# Shaping an antibody interface on beta-2-microglobulin

The starting design is an antibody Fv that lies across a beta sheet of beta-2-microglobulin from Xenopus laevis, the small subunit of MHC class I molecules.

Target sequence: ESNISPPVVKVYTAEPVDFGKTNEVICYVYNYHPPRLEMRLEKNGVEIPDCKQTDPSFQHNWKYYTTKSTHVHIDKGDKVECVVSHNGNPSKKYRLDIF

Starting design: VH: QVQLVQSGAEVKKPGASVKVSCKASGYRFRFYEINWMRQAPGQGLEWMGWILPILGLTTYADKFQGRVTFTLDTSISTAYMELSRLRSDDTAVYYCARKDILTSQRNLDYWGQGTLVTVSS VL: DVVMTQSPLSLPVTLGQPASISCRSSQSLVSFNGNNLLHWYLQKPGQSPQLLIYLASNRFSGVPDRFSGSGSGTDFTLKISRVEAEDVGVYYCMQTSHFPPTFGQGTKLEIK

Folding the sequences together gives this model.
């Protein structure tokens, strides 16, 4: 397919952030084509191992979505990021907004 | 207890619109697609599309594109399906069902009770 | 669209006897990660569909172990080892591998 659609990436928690507690962090990646995509979750620049990632699923118009999630302990000052590389391109980092 | 409770039966005339509600409870509404299906009397199931609350993202089956609209009221964990320019062959029971987007299972695990929409002159 | 073909369409069964329902798809239902994206539903008279089997072979929570699913690729089977009165209804297979999701025509199971 000659038409490339870059991913849209959103990072959320399942519960409002409560520092000192474990929360589920979910990275949503959608609207992308082709389905070639690599992603990881990081805390303070260090990859969080053993995250759950879904298969790419069809959206309408040949675009795909996937999620990656894990349980992570979040303290004040922590940086949680989703790192996404689409179609062999250099990765981009998307930060969880912690209020 | 996961529940999807739909609005009551509707009788409509051709050319009108109908809006069916689907109120969710017992789970994290934001993290599940709400899928819509219909079943004409004595017939099988037909998928109409979905809406994903956390992203506001919608997908419509080609057959319904331009006639159906999905919306949300997240403050009350409710999804809506509006079908316009009704015809007699839109008479069916309309269902909502949820799909967990955090797994690769892609099944519809819990369904609403259904809403009968009758289109007659 | 992927066509899902069920057989038989009507299935009269004696109480306590086994039942078997076939579902065949016009395209492979194997996902990128090797899952068979085929699910089975039961619609009891007057009720909405309820999930029985997901990913071809996994029983959903609360589903009795007399229900089992098997198959891969394009050919799938739902089996009931001993049919009970509460199993009456219409069984549907559903694929979610390809857009749009599609259902089989249904198999009506009745007690004779």
């Amino acid at each position: 397919e000659s038409n490339i659609s870059p991913p849209v990436v959103k990072v959320y928690t399942a519960e409002p952030v409560d520092f000192g507690k474990t929360n589920e962090v979910i990275c949503y990646v959608y609207n992308y084509h082709p389905p070639r995509l690599e992603m990881r979750l990081e805390k303070n620049g260090v990859e969080i191992p053993d995250c759950k990632q879904t298969d790419p699923s069809f959206q309408h118009n040949w675009k795909y979505y996937t999620t990656k999630s894990t349980h992570v302990h979040i303290d004040k000052g922590d940086k949680v990021e989703c790192v996404v590389s689409h179609n062999g391109n250099p990765s981009k980092k998307y930060r969880l907004d912690i209020f | 207890q996961v529940q999807l409770v739909q609005s009551g039966a509707e009788v409509k005339k051709p050319g009108a619109s109908v809006k069916v509600s689907c109120k969710a409870s017992g789970y994290r509404f934001r993290f599940y697609e709400i899928n819509w299906m219909r079943q004409a009397p004595g017939q099988g199931l037909e998928w109409m599309g979905w809406i994903l609350p956390i992203l506001g993202l919608t997908t419509y089956a080609d057959k319904f594109q331009g006639r159906v609209t999905f919306t949300l009221d997240t403050s009350i964990s409710t999804a809506y399906m509006e079908l316009s320019r009704l015809r007699s062959d839109d008479t069916a029971v309309y269902y909502c069902a949820r799909k967990d987007i955090l797994t690769s299972q892609r099944n519809l695990d819990y369904w609403g009770q259904g809403t009968l929409v009758t289109v007659s002159s | 669209d992927v066509v899902m073909t069920q057989s038989p369409l009507s299935l009269p069964v004696t109480l306590g006897q086994p039942a078997s329902i076939s579902c065949r798809s016009s395209q492979s239902l194997v996902s990128f990660n090797g899952n068979n994206l085929l699910h089975w539903y039961l619609q009891k008279p007057g009720q909405s569909p309820q999930l029985l089997i997901y990913l071809a072979s996994n029983r959903f929570s609360g589903v009795p172990d007399r229900f089992s699913g098997s198959g891969s690729g394009t050919d799938f089977t739902l089996k009931i080892s001993r049919v009970e009165a509460e199993d009456v209804g219409v069984y549907y297979c559903m694929q979610t591998s390809h857009f749009p999701p599609t259902f089989g025509q249904g198999t009506k199971l009745e007690i004779k």

All structures and binding outcomes here are computed, and none comes from an experiment. The prefixes H: and L: mark the antibody's heavy and light chains, while target residues have no prefix. Numbering runs sequentially along each chain.

In CDR-H1, H:Arg28 forms a salt bridge with Glu15, and H:Phe31 rests against Ala14, Ile26 and Tyr28. Aliphatic side chains of CDR-H2 cover Tyr12, Tyr28 and Tyr30. CDR-H3 reaches Thr67 and hydrogen-bonds along the stretch from Lys52 to Ser57. The light chain meets Asp55 through CDR-L1, and Phe58 and His60 through CDR-L3.

Each variant is made from the best design so far, the incumbent, and compared with it.

## The polar stretch from Lys52 to Ser57

The first variant swaps L:Asn33 to Ser and is predicted to bind about as well as the start. Asparagine lies against Asp55 and hydrogen-bonds to it. The smaller serine gives up the packing but keeps a side-chain bond and adds one through its backbone. Elsewhere, H:Glu33 and H:Trp50 lose contacts with Tyr65, which may offset any local benefit. The swap is not kept.

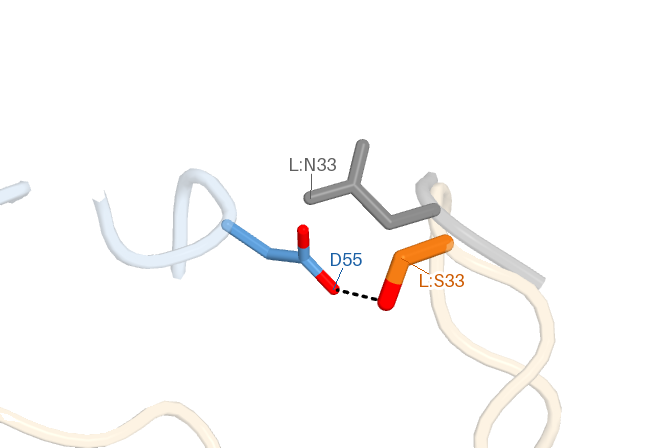
L:Asn33 to Ser beside Asp55, with the old side chain in gray, the new one in orange and the target residue in blue. These views use one predicted model apiece and draw its polar contacts as dashes; the text goes by what most predictions agree on, which may be fewer bonds.

Changing H:Arg106 to Gln is predicted to be harmless, though no help. Glutamine preserves the hydrogen bond to Ser57 but loses arginine's packing there and its bond to the Pro56 backbone. The positive charge appears dispensable in this setting. The start remains the incumbent.

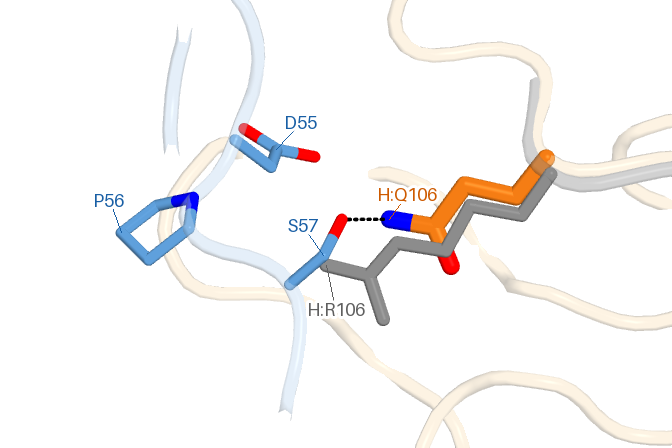
H:Arg106 to Gln, with target residues Asp55, Pro56 and Ser57.

H:Thr103 to His is expected to make little difference. Threonine only grazes Lys52 and Thr54, whereas histidine reaches far enough to lie against Lys52 and hydrogen-bond to it. However, H:Lys99 loses its bond to Tyr65 and H:Ile101 loses its packing with Tyr28, so the loop may simply trade one grip for another. Threonine stays.

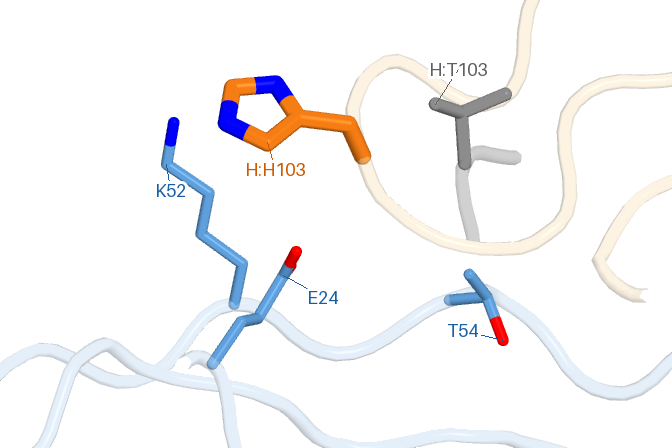
H:Thr103 to His, with target residues Glu24, Lys52 and Thr54.

## The sheet face and its borders

A variant combining H:Phe31 to Leu, H:Ser104 to Asn and L:His98 to Gln is predicted to bind better. Leucine keeps the contact with Ala14 but no longer reaches Ile26 or Tyr28. Asparagine retains serine's packing and hydrogen bond to the Asp55 backbone, and its longer side chain also meets Thr54. Glutamine settles against Phe58, where histidine has no steady partner.

The added packing plausibly outweighs the loss of the aromatic ring, especially as H:Leu52 and H:Leu57 now touch Tyr28. No single swap can take the credit, and all three pass into the new incumbent.

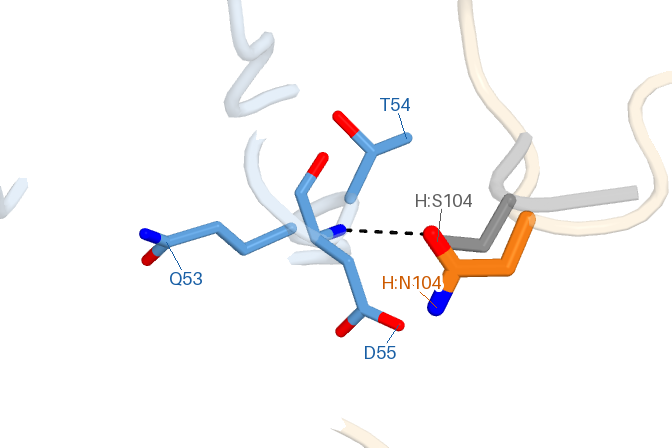
H:Ser104 to Asn, with target residues Gln53, Thr54 and Asp55.

The swap of H:Leu57 to Lys is expected to hurt. Leucine spans Tyr28 and Tyr30, but lysine holds only Tyr30, and H:Ile101 also slips off Tyr28. A branched hydrocarbon probably fits these rings better than a flexible chain whose charged tip needs water. Leucine is retained.

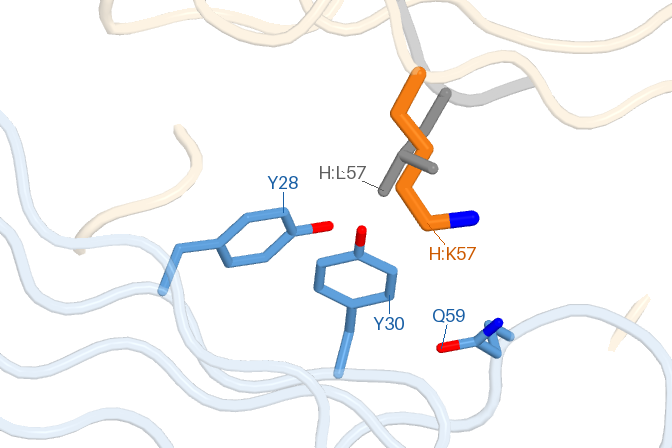
H:Leu57 to Lys, with target residues Tyr28, Tyr30 and Gln59.

## The light chain at Asp55 and Phe58

L:Asn33 to Ser returns on the current incumbent, and this time it is predicted to be helpful. Here asparagine packs against Asp55 but hydrogen-bonds to it only through the backbone. Serine keeps that bond and adds one from its hydroxyl, a good partner for a carboxylate, with no losses elsewhere. This may explain why a swap that is neutral in the starting design helps here: its value depends on its surroundings. L:Ser33 is carried forward.

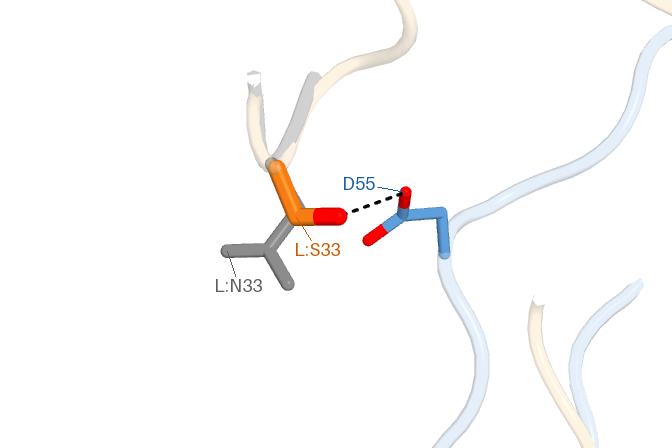
L:Asn33 to Ser, shown next to target residue Asp55.

Together, H:Asn104 to Ser, L:Phe32 to Tyr and L:Phe99 to Gly are predicted to be harmful. Serine still bonds to the Asp55 backbone but loses the packing against Thr54 and Asp55. Tyrosine keeps Pro35 and Pro56 while letting go of Asp55 and Tyr64. Glycine removes the ring that lies against Gln59 and His60, and neighboring L:Gln98 loses Phe58. Thinner packing is a likely cause, though the blame cannot be divided among the swaps. The incumbent stands.

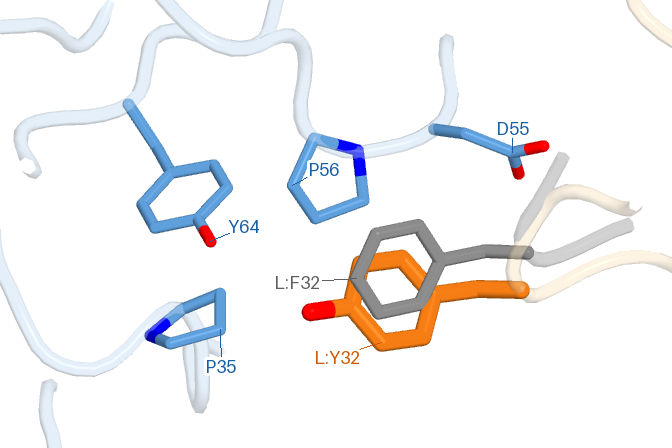
L:Phe32 to Tyr, with target residues Pro35, Asp55, Pro56 and Tyr64.

With L:Ser97 to Gly, predicted binding is essentially unchanged. Either residue only brushes Phe58, so little is at stake locally. L:Phe32 loses its packing against Asp55, Pro56 and Tyr64 without evident cost, which suggests that those contacts are not decisive. The swap is set aside.

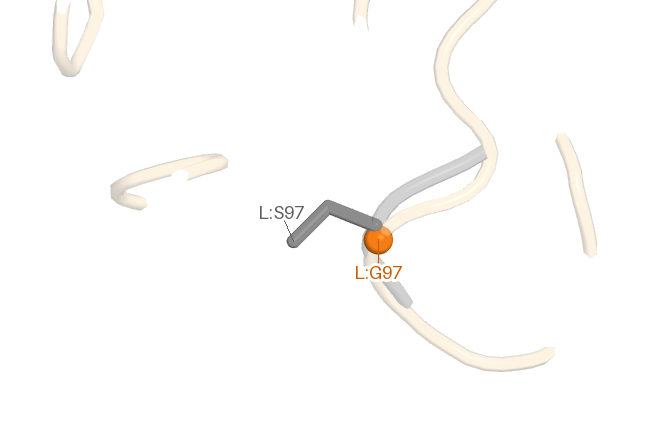
L:Ser97 to Gly, with no target residue near enough to be drawn.

## CDR-H3 and its neighbors

The variant carrying H:Glu33 to Leu, H:Gly56 to Glu and H:Asn107 to Asp is predicted to bind far worse. Direct contacts do not explain this, since H:33 only skims Tyr65 before and after, and the other positions have no steady target partner. The effect may be indirect. Next to the new aspartate, H:Arg106 loses its hydrogen bonds to Pro56 and Ser57 and sits near the like charge of Lys52. Replacing a glycine could also strain CDR-H2. None of these swaps is kept.

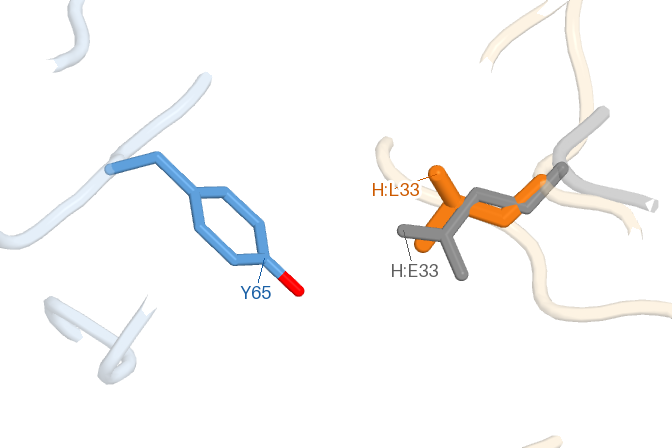
H:Glu33 to Leu, shown next to target residue Tyr65.

On its own, H:Asn104 to Tyr is expected to hurt badly. Asparagine fits against Thr54 and Asp55 and bonds to the Asp55 backbone, while tyrosine manages only a glancing contact with Thr54. The bulky ring probably cannot place a polar group where the compact amide does. Asparagine stays.

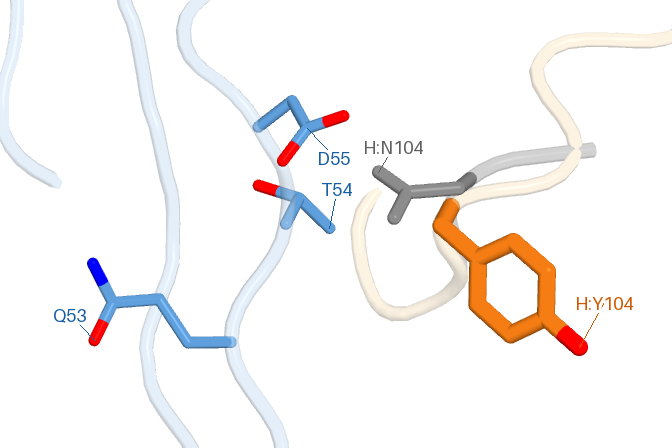
H:Asn104 to Tyr, with target residues Gln53, Thr54 and Asp55.

Combining H:Asn104 to Ser, H:Arg106 to Asn and L:Phe32 to Tyr is predicted to be harmless but no better, so the incumbent holds. All three positions lose some packing, yet serine keeps the bond to the Asp55 backbone and asparagine keeps the bond to Ser57. The backbone of H:Leu102 also gains a bond to Lys52.

Two of these swaps also appear in the variant containing L:Phe99 to Gly. The comparison points toward the missing L:Phe99 ring as the trouble there, although H:Asn106 could instead be compensating here.

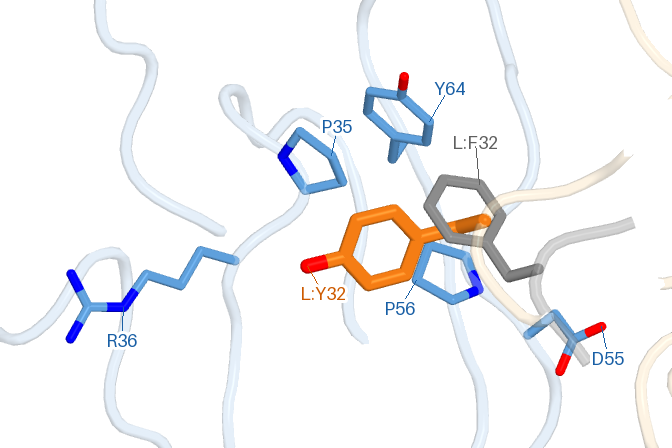
L:Phe32 to Tyr, with target residues Pro35, Arg36, Asp55, Pro56 and Tyr64.

Swapping H:Arg106 to Tyr gives a variant predicted to bind worse. Tyrosine keeps both the packing and the hydrogen bond at Ser57, and it bonds to the backbone of Asp55 in place of Pro56. These local contacts hardly explain the decline. Farther away, H:Leu57 loses Tyr28, L:Gln98 loses Phe58 and H:Arg28 loses a salt bridge with Glu24, so accommodating the ring may shift the whole Fv. Arginine is retained.

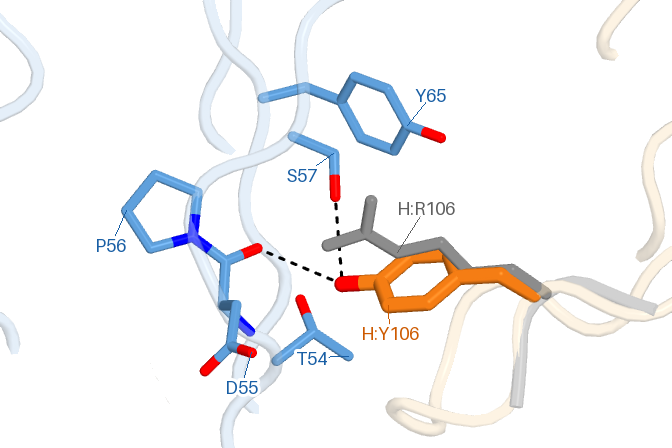
H:Arg106 to Tyr, with target residues Thr54 through Ser57 and Tyr65.

The set of H:Ile101 to His, H:Arg106 to Asn and L:Gln98 to Phe is predicted to be harmful. Histidine preserves isoleucine's packing against Tyr28 and its backbone bond to Thr67, and adds a hydrogen bond to Tyr12. Phenylalanine meets Phe58, as glutamine does. The clearest loss is at H:106, where asparagine this time makes no bond to Ser57 and scarcely reaches it. Since the same swap is tolerated in other company, the combination may be at fault. The incumbent is unchanged.

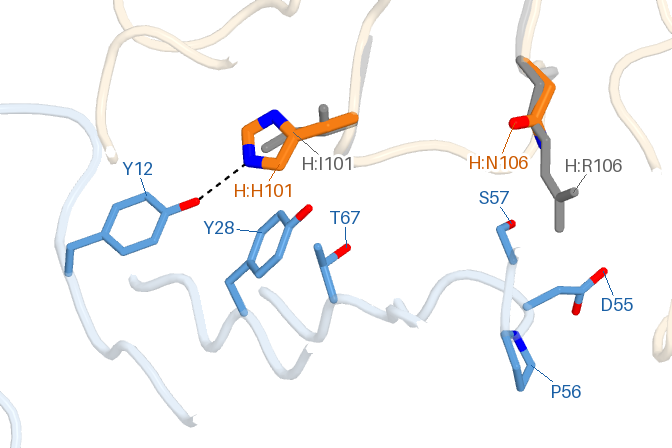
H:Ile101 to His and H:Arg106 to Asn, with target residues Tyr12, Tyr28, Asp55, Pro56, Ser57 and Thr67.

Much worse binding is predicted for H:Thr59 to His, H:Ile101 to Asn and H:Asn104 to His together. H:His59 gains packing against Gln59 and His60 and a bond to His60, while H:His104 bonds to the backbones of Gln53 and Asp55. But H:Asn101 gives up the Tyr28 packing and the backbone bond to Thr67, and adjacent H:Leu102 lifts off Ile26 and Thr67. New polar contacts apparently cannot make up for loosening this nonpolar part of the loop from the sheet. The variant is dropped.

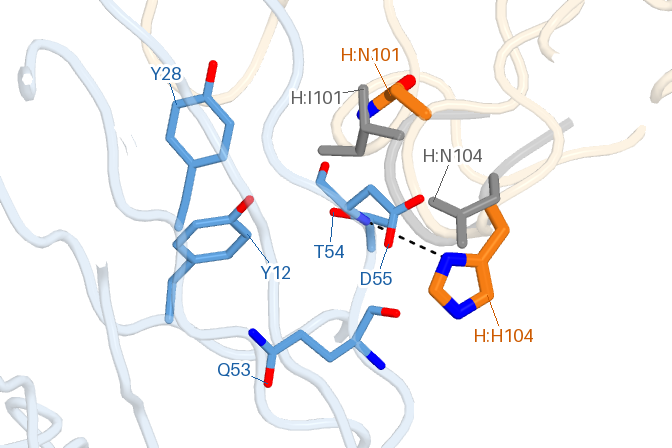
H:Asn104 to His and H:Ile101 to Asn, with target residues Tyr12, Tyr28, Gln53, Thr54 and Asp55.

H:Ile101 to Pro is expected to help. The contacts do not account for this: isoleucine packs against Tyr28 and bonds to Thr67 through its backbone, whereas proline only lightly touches Tyr28, Thr54 and Thr67. One possibility is that proline's ring, which restricts backbone rotation, holds CDR-H3 in a favorable shape while keeping the position nonpolar. Unlike in the preceding variant, H:Leu102 stays seated on Ile26 and Thr67. This variant becomes the incumbent.

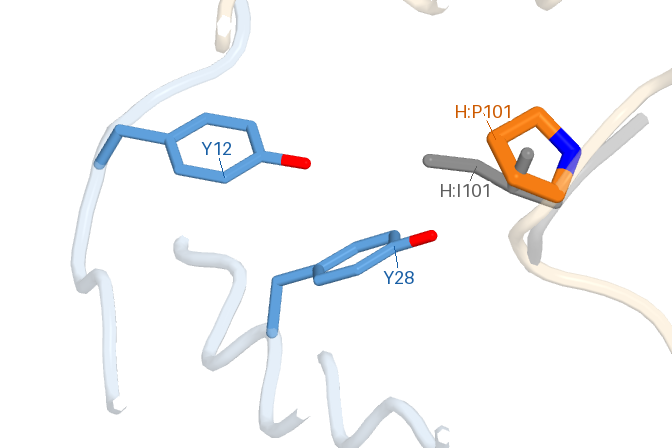
H:Ile101 to Pro, with target residues Tyr12 and Tyr28.

## The heavy chain over the target's tyrosines

The change from H:Leu57 to Ile is predicted to be neutral. Both isomers span Tyr28 and Tyr30, and a new hydrogen bond from H:Thr59 to Gln59 brings no clear advantage. Read alongside the lysine variant, this suggests that hydrophobic coverage of the rings matters more than where the side chain branches. Leucine stays.

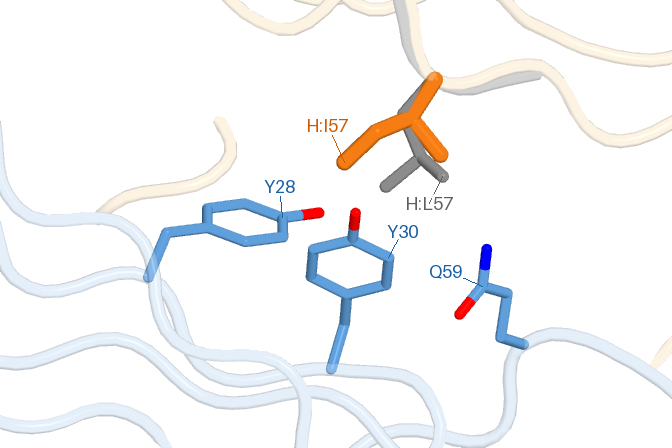
H:Leu57 to Ile, with target residues Tyr28, Tyr30 and Gln59.

A variant with H:Glu33 to Phe, H:Asn107 to Asp and L:Ser97 to Gly is predicted to bind worse. Phenylalanine packs against Tyr65, which glutamate only skims. H:107 still has no steady target contact, and L:97 still just brushes Phe58. Meanwhile, H:Arg106 loses its bond to Ser57, H:Arg30 its bond to the Ala14 backbone, and H:Leu57 its contact with Tyr28.

The losses at Ser57 and Tyr28 echo the earlier variant that also pairs H:Asp107 with a hydrophobic H:33. Either change may disturb the loops, but neither is tested alone. These swaps are not kept.

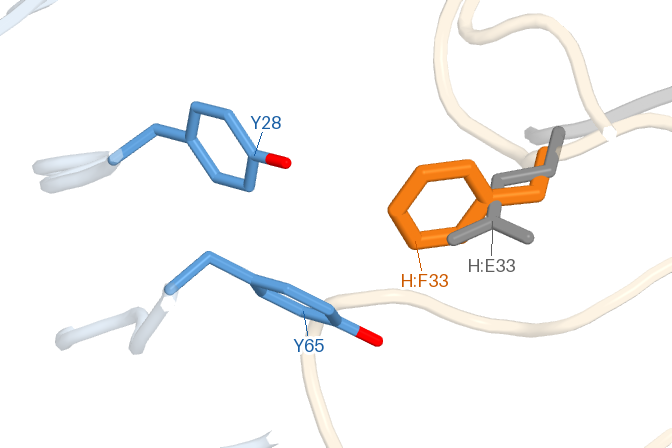
H:Glu33 to Phe, with target residues Tyr28 and Tyr65.

## The interface as a whole

The best design overall carries H:Phe31 to Leu, H:Ile101 to Pro, H:Ser104 to Asn, L:Asn33 to Ser and L:His98 to Gln. It is predicted to bind far better than the start, and its interface is modelled with confidence.

Final design: VH: QVQLVQSGAEVKKPGASVKVSCKASGYRFRLYEINWMRQAPGQGLEWMGWILPILGLTTYADKFQGRVTFTLDTSISTAYMELSRLRSDDTAVYYCARKDPLTNQRNLDYWGQGTLVTVSS VL: DVVMTQSPLSLPVTLGQPASISCRSSQSLVSFSGNNLLHWYLQKPGQSPQLLIYLASNRFSGVPDRFSGSGSGTDFTLKISRVEAEDVGVYYCMQTSQFPPTFGQGTKLEIK

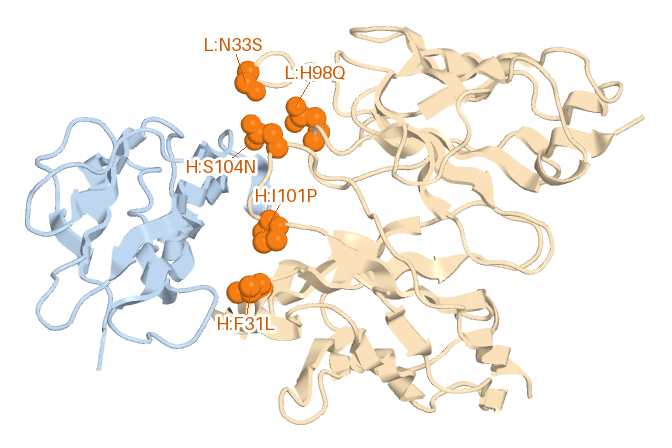
The final complex, with the target in pale blue, the binder in pale orange and the side chains that differ from the start as orange spheres.

On this target's sheet face, the predictions favor aliphatic side chains. H:Leu52, H:Ile54, H:Leu55 and H:Leu57 cover Tyr12, Tyr28 and Tyr30, with isoleucine equally acceptable at H:57. H:Leu102 sits on Ile26 and Thr67, preferably with proline before it. At the border, H:Leu31 meets Ala14 and H:Arg28 pairs with Glu15.

From Thr54 to Ser57, they favor well-placed hydrogen bonds: a compact polar residue such as asparagine at H:104, serines at L:31 and L:33 for Asp55, and a flexible polar side chain such as arginine or glutamine at H:106 for Ser57. Just beyond, L:Gln98 and L:Phe99 supply packing from Phe58 to His60.

The predictions argue against lysine at H:57 and tyrosine at H:104 or H:106. Less certainly, because the evidence comes from combined swaps, they disfavor glycine at L:99, a polar residue at H:101, and a hydrophobic H:33 together with aspartate at H:107. Across the interface, they tend not to reward a new contact that comes at the cost of existing packing on the sheet.